A binder for this site on the antitoxin Xre of Yersinia enterocolitica had to cover a chemically mixed surface, where aromatic and aliphatic side chains lay among charged groups and exposed loop backbone. Burying the greasy parts of such a surface is favorable, but polar groups stripped of water need new partners. The structures and binding effects described here came from a structure prediction model and were never measured, so they are at best plausible estimates.

Target sequence: MRAYHPTPATKTRALWREIGLPASRGTVLVDSIKMGFSVDVIDSIHLWASIPKAEILRATGIPSRSLTRRRTHDGRFTPEESERIARFVRVMDAAVDLFGGDKGKAITWMSTPIKGLGHRSPDSLLETETGALEVCDLIGRLEHGVFS

Starting binder, a helical miniprotein of 76 residues: STLAEDEQILADMEAIFKDYGRRSAKARADGDEAMLAALDVEKVKLKALSQREYNKMSNPELKKGFKIAYILYVLP

This is the structural model for those sequences.
Amino acid sequence: MRAYHPTPATKTRALWREIGLPASRGTVLVDSIKMGFSVDVIDSIHLWASIPKAEILRATGIPSRSLTRRRTHDGRFTPEESERIARFVRVMDAAVDLFGGDKGKAITWMSTPIKGLGHRSPDSLLETETGALEVCDLIGRLEHGVFS
Amino acid sequence: STLAEDEQILADMEAIFKDYGRRSAKARADGDEAMLAALDVEKVKLKALSQREYNKMSNPELKKGFKIAYILYVLP
Repeated sequence: MRAYHPTPATKTRALWREIGLPASRGTVLVDSIKMGFSVDVIDSIHLWASIPKAEILRATGIPSRSLTRRRTHDGRFTPEESERIARFVRVMDAAVDLFGGDKGKAITWMSTPIKGLGHRSPDSLLETETGALEVCDLIGRLEHGVFS
Repeated sequence: STLAEDEQILADMEAIFKDYGRRSAKARADGDEAMLAALDVEKVKLKALSQREYNKMSNPELKKGFKIAYILYVLP
């Protein structure tokens, strides 16, 4: 099963623009990550998803003290922090697409323990690359109609 | 498959998914280990049935509804 690449209007990419990111992939995203995302992306994600900022920081593995420090300095996350945010956004975007654009269902499902994930919620696995890959693999199988 | 056939498949399978989800949620709330084990066995059969019925469908919106119902009711 190959990875799904949507060809319709830029619904998936539109989310990235709505939260203030220039692209969902490619060298433009790489450059943005190297520069460091604006700390304002946390606020934008909060507004988009109606998820408390504390939960976004938990899911990305960014301590609240780090956000405070970034705000009072240059207002930018480090490249590593930006990569974690991009990973979070990428998985959320895939989940929304899985639910046909229904943010509410996607966000609720992301916080629901799943037997196939060892009774863990998908959003509890995003702190590590390995956990995020497990969630992405699950979403990918479901998106392509593989129920095993 | 026709639209009507896909609608029938979705209606039938959605009822099965909702019933499974209800029993699974109750077993979790009650801490009913025997029922949880039985539901795990049933889930194996339900996955196979879901795959067969899904593969018969062709309407993209109804196929999406099928996947969403499975995700909401069976995966937890």

Each candidate was built on the parent, meaning the best design up to that point, and compared with it.

The first candidate carried Y70F in binder helix 3, where the tyrosine had rested against target F147. It came out behind in the prediction and was dropped. The phenylalanine touched target V146 and F147, while binder K47 gained a hydrogen bond to the backbone of target S148 and binder K67 left target F147. These shifts did not clearly explain the setback.

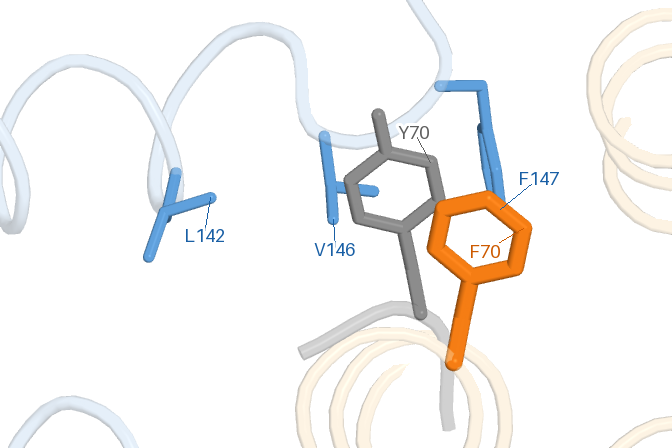
Y70F beside target L142, V146 and F147, with the old side chain in gray, the new one in orange and target residues in blue. These views use one predicted model apiece and draw its polar contacts as dashes; the discussion ignores those that don't recur across predictions.

Y20H+K47M+K64Q+F66S spanned all three helices. Binder K47 and F66 had lain against target F147, K64 had grazed target D97 and G100, and Y20 had lacked a steady partner. Predicted binding was essentially unchanged, and the parent stayed. Binder M47 held on to target F147, S66 only brushed it, Q64 grazed target L98, and H20 remained unengaged. Binder M13 and F17 now reached target F147, perhaps making up for the lost ring.

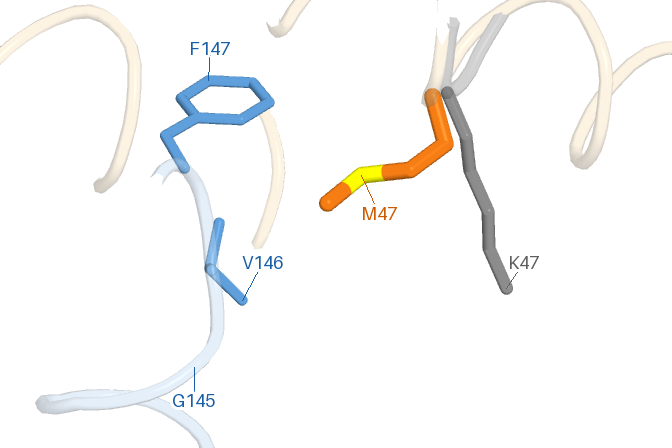
K47M near target G145, V146 and F147, with the old binder laid onto the new pose.

K67F replaced a helix 3 lysine that had hydrogen-bonded to the backbone of target E143 and leaned on target F147. The change was predicted to diminish binding and was not kept. The ring found target L98, L142 and V146, but binder I71 lost target L142 and binder P76 lost target T112. The added nonpolar contact probably could not repay the missing hydrogen bond and disturbed packing.

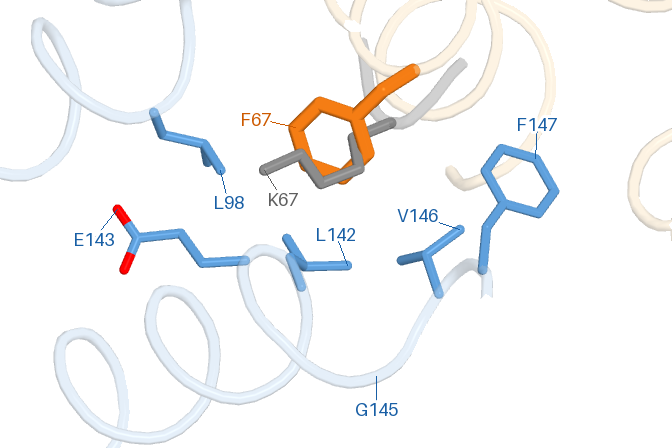
K67F among target L98, L142, E143, G145, V146 and F147.

K47M was then made alone, removing the helix 2 lysine that had sat against target F147. This candidate came out ahead in the prediction and became the parent. The methionine settled against target S148. An uncharged side chain may have been easier to bury beside the target's largely nonpolar tail.

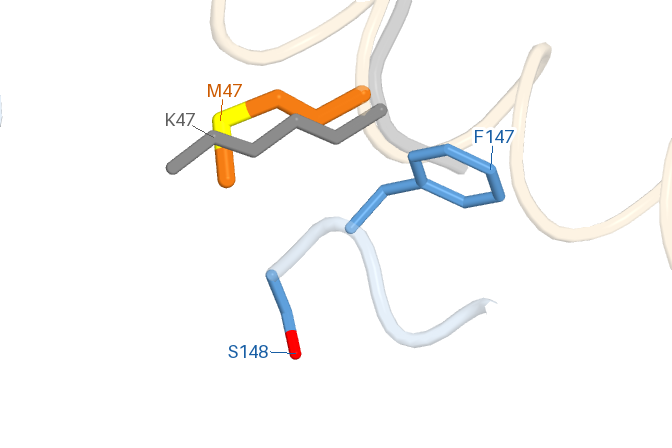
K47M beside target F147 and S148.

In D40E+M47A+S50A+S58K, three changes fell on helix 2, where D40 had formed a salt bridge with target K115, M47 had met target S148, and S50 had met target F147. Binder S58, in a loop, had made no lasting contact. The prediction put the candidate level with the parent, which was retained. Binder E40 and A47 made only glancing contacts, A50 kept target F147, and K58 stayed free. New hydrogen bonds from the backbone of binder V74 and P76 to target K115 may have offset the lost salt bridge.

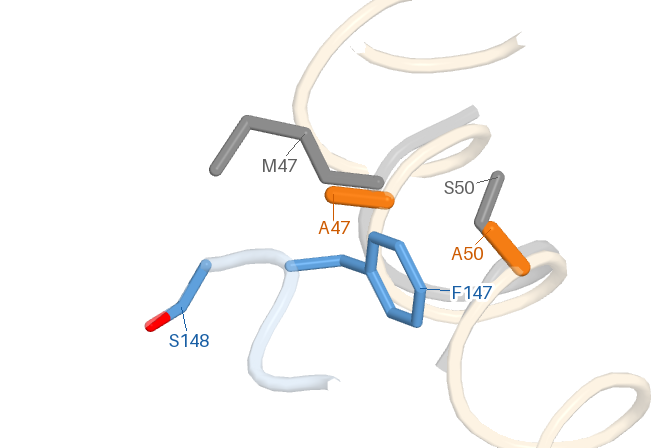
M47A and S50A with target F147 and S148.

T2S+E7K+A29R+M47A altered three binder positions with no steady target contact, along with the methionine next to target S148. Binding was predicted to stay about the same, so nothing was carried forward. Of the new residues only A47 touched the target, still at S148. Since alanine served here, the benefit of K47M probably owed more to removing lysine than to adding methionine.

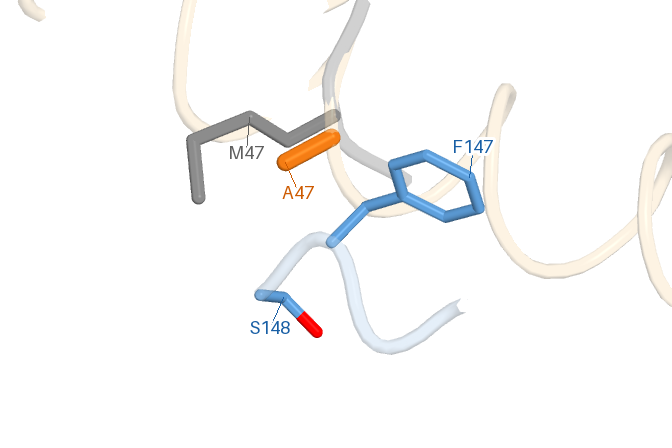
M47A next to target F147 and S148.

I68D put a carboxylate on helix 3 where the isoleucine had covered target F99. The candidate fell far behind in the prediction and was set aside. The aspartate merely skimmed target L98, F99 and K105, and binder S50, Y70 and L72 lost their contacts with target F147, L142 and F99, respectively. In this background, the change apparently gave up hydrophobic packing without securing a partner for the charge.

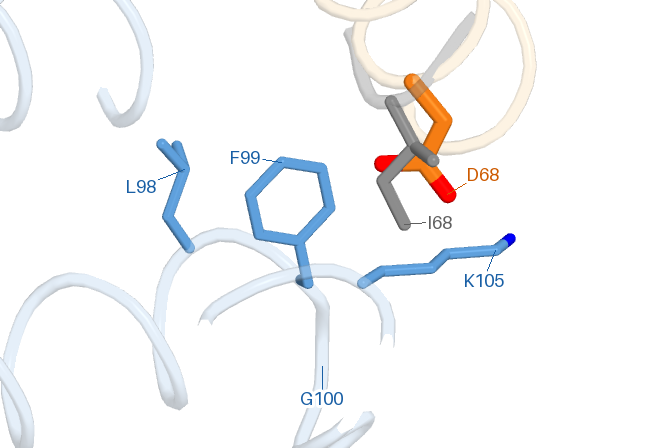
I68D facing target L98, F99, G100 and K105.

S50A removed the hydroxyl from a helix 2 serine that had bordered target F147. It made no appreciable difference to predicted binding, and the parent stood. The alanine kept that contact, and binder M47 also reached the ring, suggesting that the hydroxyl had contributed little.

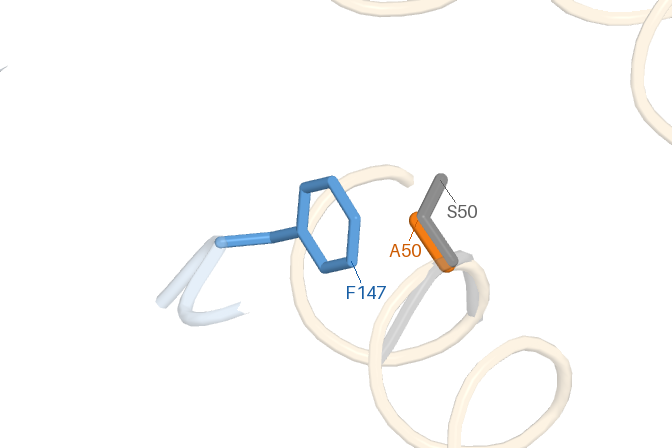
S50A against target F147.

K43Y+M47V+K67W+I71F introduced three aromatic rings. On helix 2, K43 had grazed target K115 and M47 had touched target S148. On helix 3, K67 had bonded to the backbone of target E143, and I71 had nestled among target L98, F99, W109 and L142. The set was predicted to diminish binding sharply and was discarded. Yet contacts were plentiful: Y43 and V47 both met target S148, W67 reached target L98 and L142, and F71 extended to target L138 and I139. The hydrogen bond to target E143 disappeared, however, and binder Q51, L72 and L75 each lost packing. Crowding was a plausible cause, though no single change could be blamed.

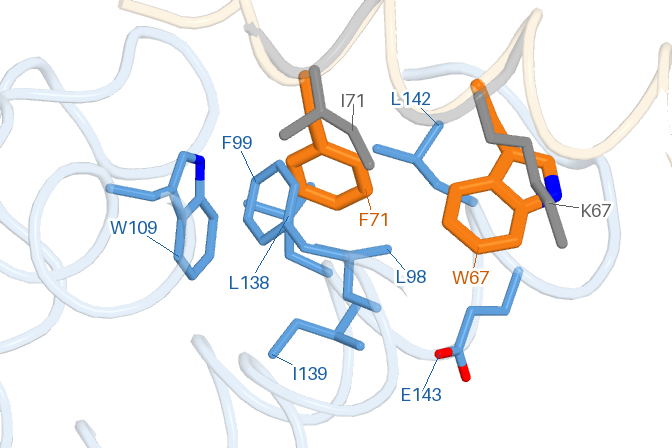
I71F and K67W among target L98, F99, W109, L138, I139, L142 and E143.

L75V shortened a leucine at the end of helix 3 that had touched target I114 and L142 and shared a backbone hydrogen bond with target K115. The prediction placed it behind the parent, and leucine was kept. Valine preserved both nonpolar contacts but lost the hydrogen bond, possibly because its branching near the backbone suited the helix less well.

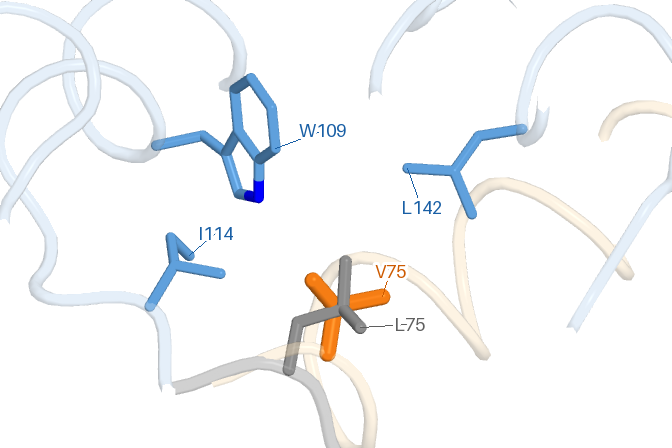
L75V near target W109, I114 and L142.

The next candidate was K43E+Y54W+F66L+P76Q. In the parent, K43 had brushed target K115, Y54 and F66 had flanked target F147, and the terminal P76 had rested on target T112. The combination came out behind in the prediction and went no further. Binder E43 formed a salt bridge with target K115, W54 and L66 kept target F147, and Q76 spread over target W109, T112 and I114. Binder Q51 lost its hydrogen bonds to the backbone of target G145 and F147, which may have outweighed those gains.

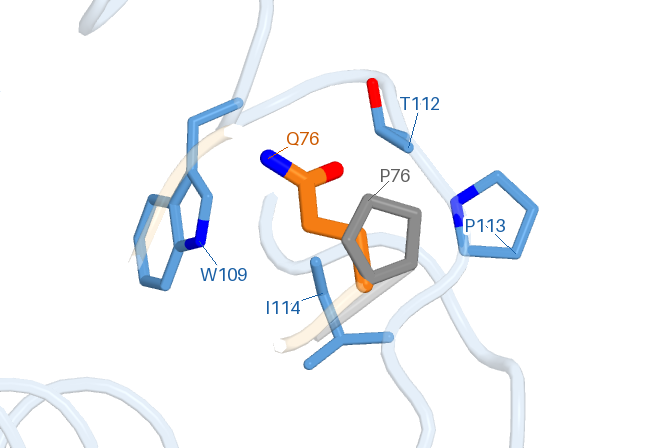
P76Q with target W109, T112, P113 and I114.

S50G+K64Q+I68D+Y70F involved both ends of the nonpolar patch. Binder S50 had touched target F147 and Y70 target L142 and F147, while I68 had covered target F99 and K64 had skimmed target G100. Together the changes were predicted to boost binding, and all four passed into the new parent. Binder D68 now lay against target F99 and formed a salt bridge with target K105. Binder Q64 hydrogen-bonded to the backbone of target L98 and contacted target F99 and G100. Binder F70 kept target F147, which G50 scarcely reached. Both I68D and Y70F had come out behind alone, so context mattered. The glutamine, a helical turn away, may have positioned the aspartate for its salt bridge, but no candidate isolated that pair.

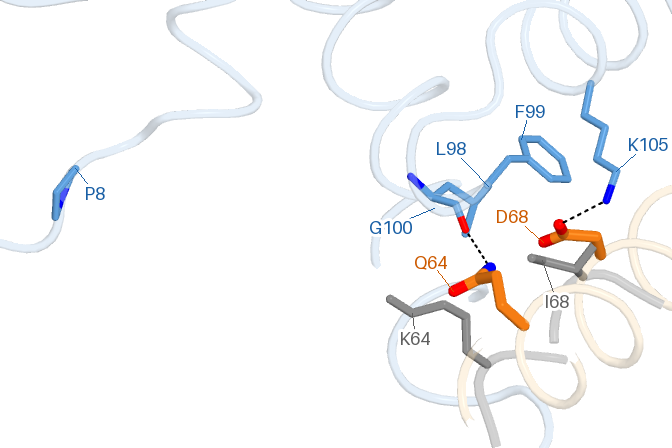
I68D and K64Q beside target P8, L98, F99, G100 and K105.

F66L, by itself, exchanged a helix 3 ring that had abutted target F147 for a smaller hydrophobic side chain. It edged slightly ahead in the prediction and was adopted. Leucine kept the contact, binder F17 joined it on target F147, binder F70 reached target V146, and binder Q51 bonded to the backbone of target S148. The reduced bulk perhaps let the target's tail settle more closely.

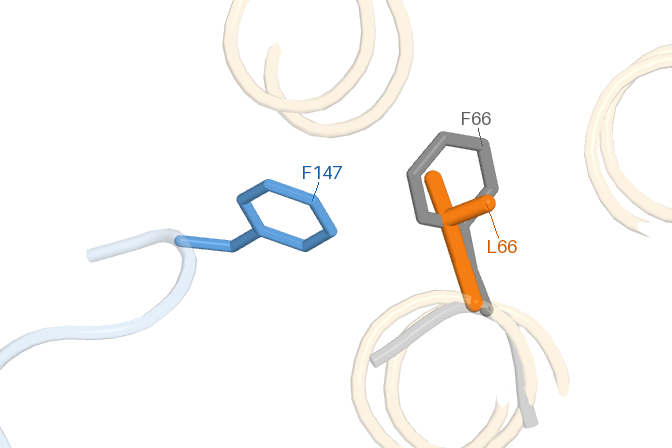
F66L against target F147.

Q51N+D68I+F70N+P76D changed four interface residues. Binder Q51 had bonded to target S148, D68 had paired with target K105, F70 had covered target V146 and F147, and P76 had touched target T112 and I114 while bonding to the backbone of target K115. The candidate landed far behind in the prediction and was rejected. It could not be placed reliably on the target, so no new contacts could be read. Disturbing several anchors at once was the likely cause.

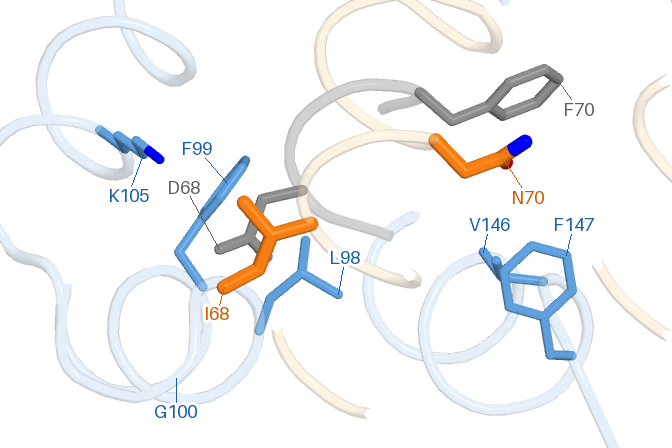
D68I and F70N with target L98, F99, G100, K105, V146 and F147.

The best design overall was the candidate that added F66L alone, differing from the start by K47M+S50G+K64Q+F66L+I68D+Y70F. It came out far ahead of the start in the prediction, with a confidently modelled interface.

Its sequence: STLAEDEQILADMEAIFKDYGRRSAKARADGDEAMLAALDVEKVKLMALGQREYNKMSNPELKQGLKDAFILYVLP

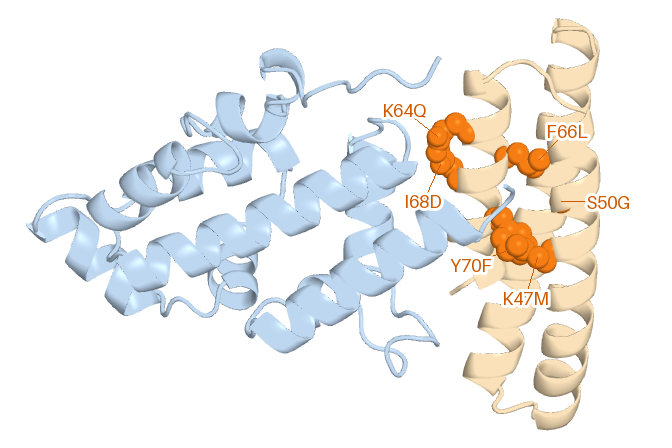
The whole final complex, with the target in pale blue, the binder in pale orange and side chains that differ from the start as orange spheres.

The predictions favored a largely nonpolar cradle for target F147, built from binder F17, M47, Y54, L66 and F70, with an uncharged residue at 47 and a small one tolerated at 50. Aliphatic I71 and L72 on the binder covered target F99 and its neighbors. Around this core, the favored polar residues had definite partners: binder Q51, Q64 and K67 bonded to target backbone, D40 paired with target K115, and D68 paired with target K105, while the backbone of binder P76 also held target K115. The predictions argued against an aromatic residue at binder position 67, several bulky additions at once, valine at 75, and either D68 or F70 without the changes that accompanied them.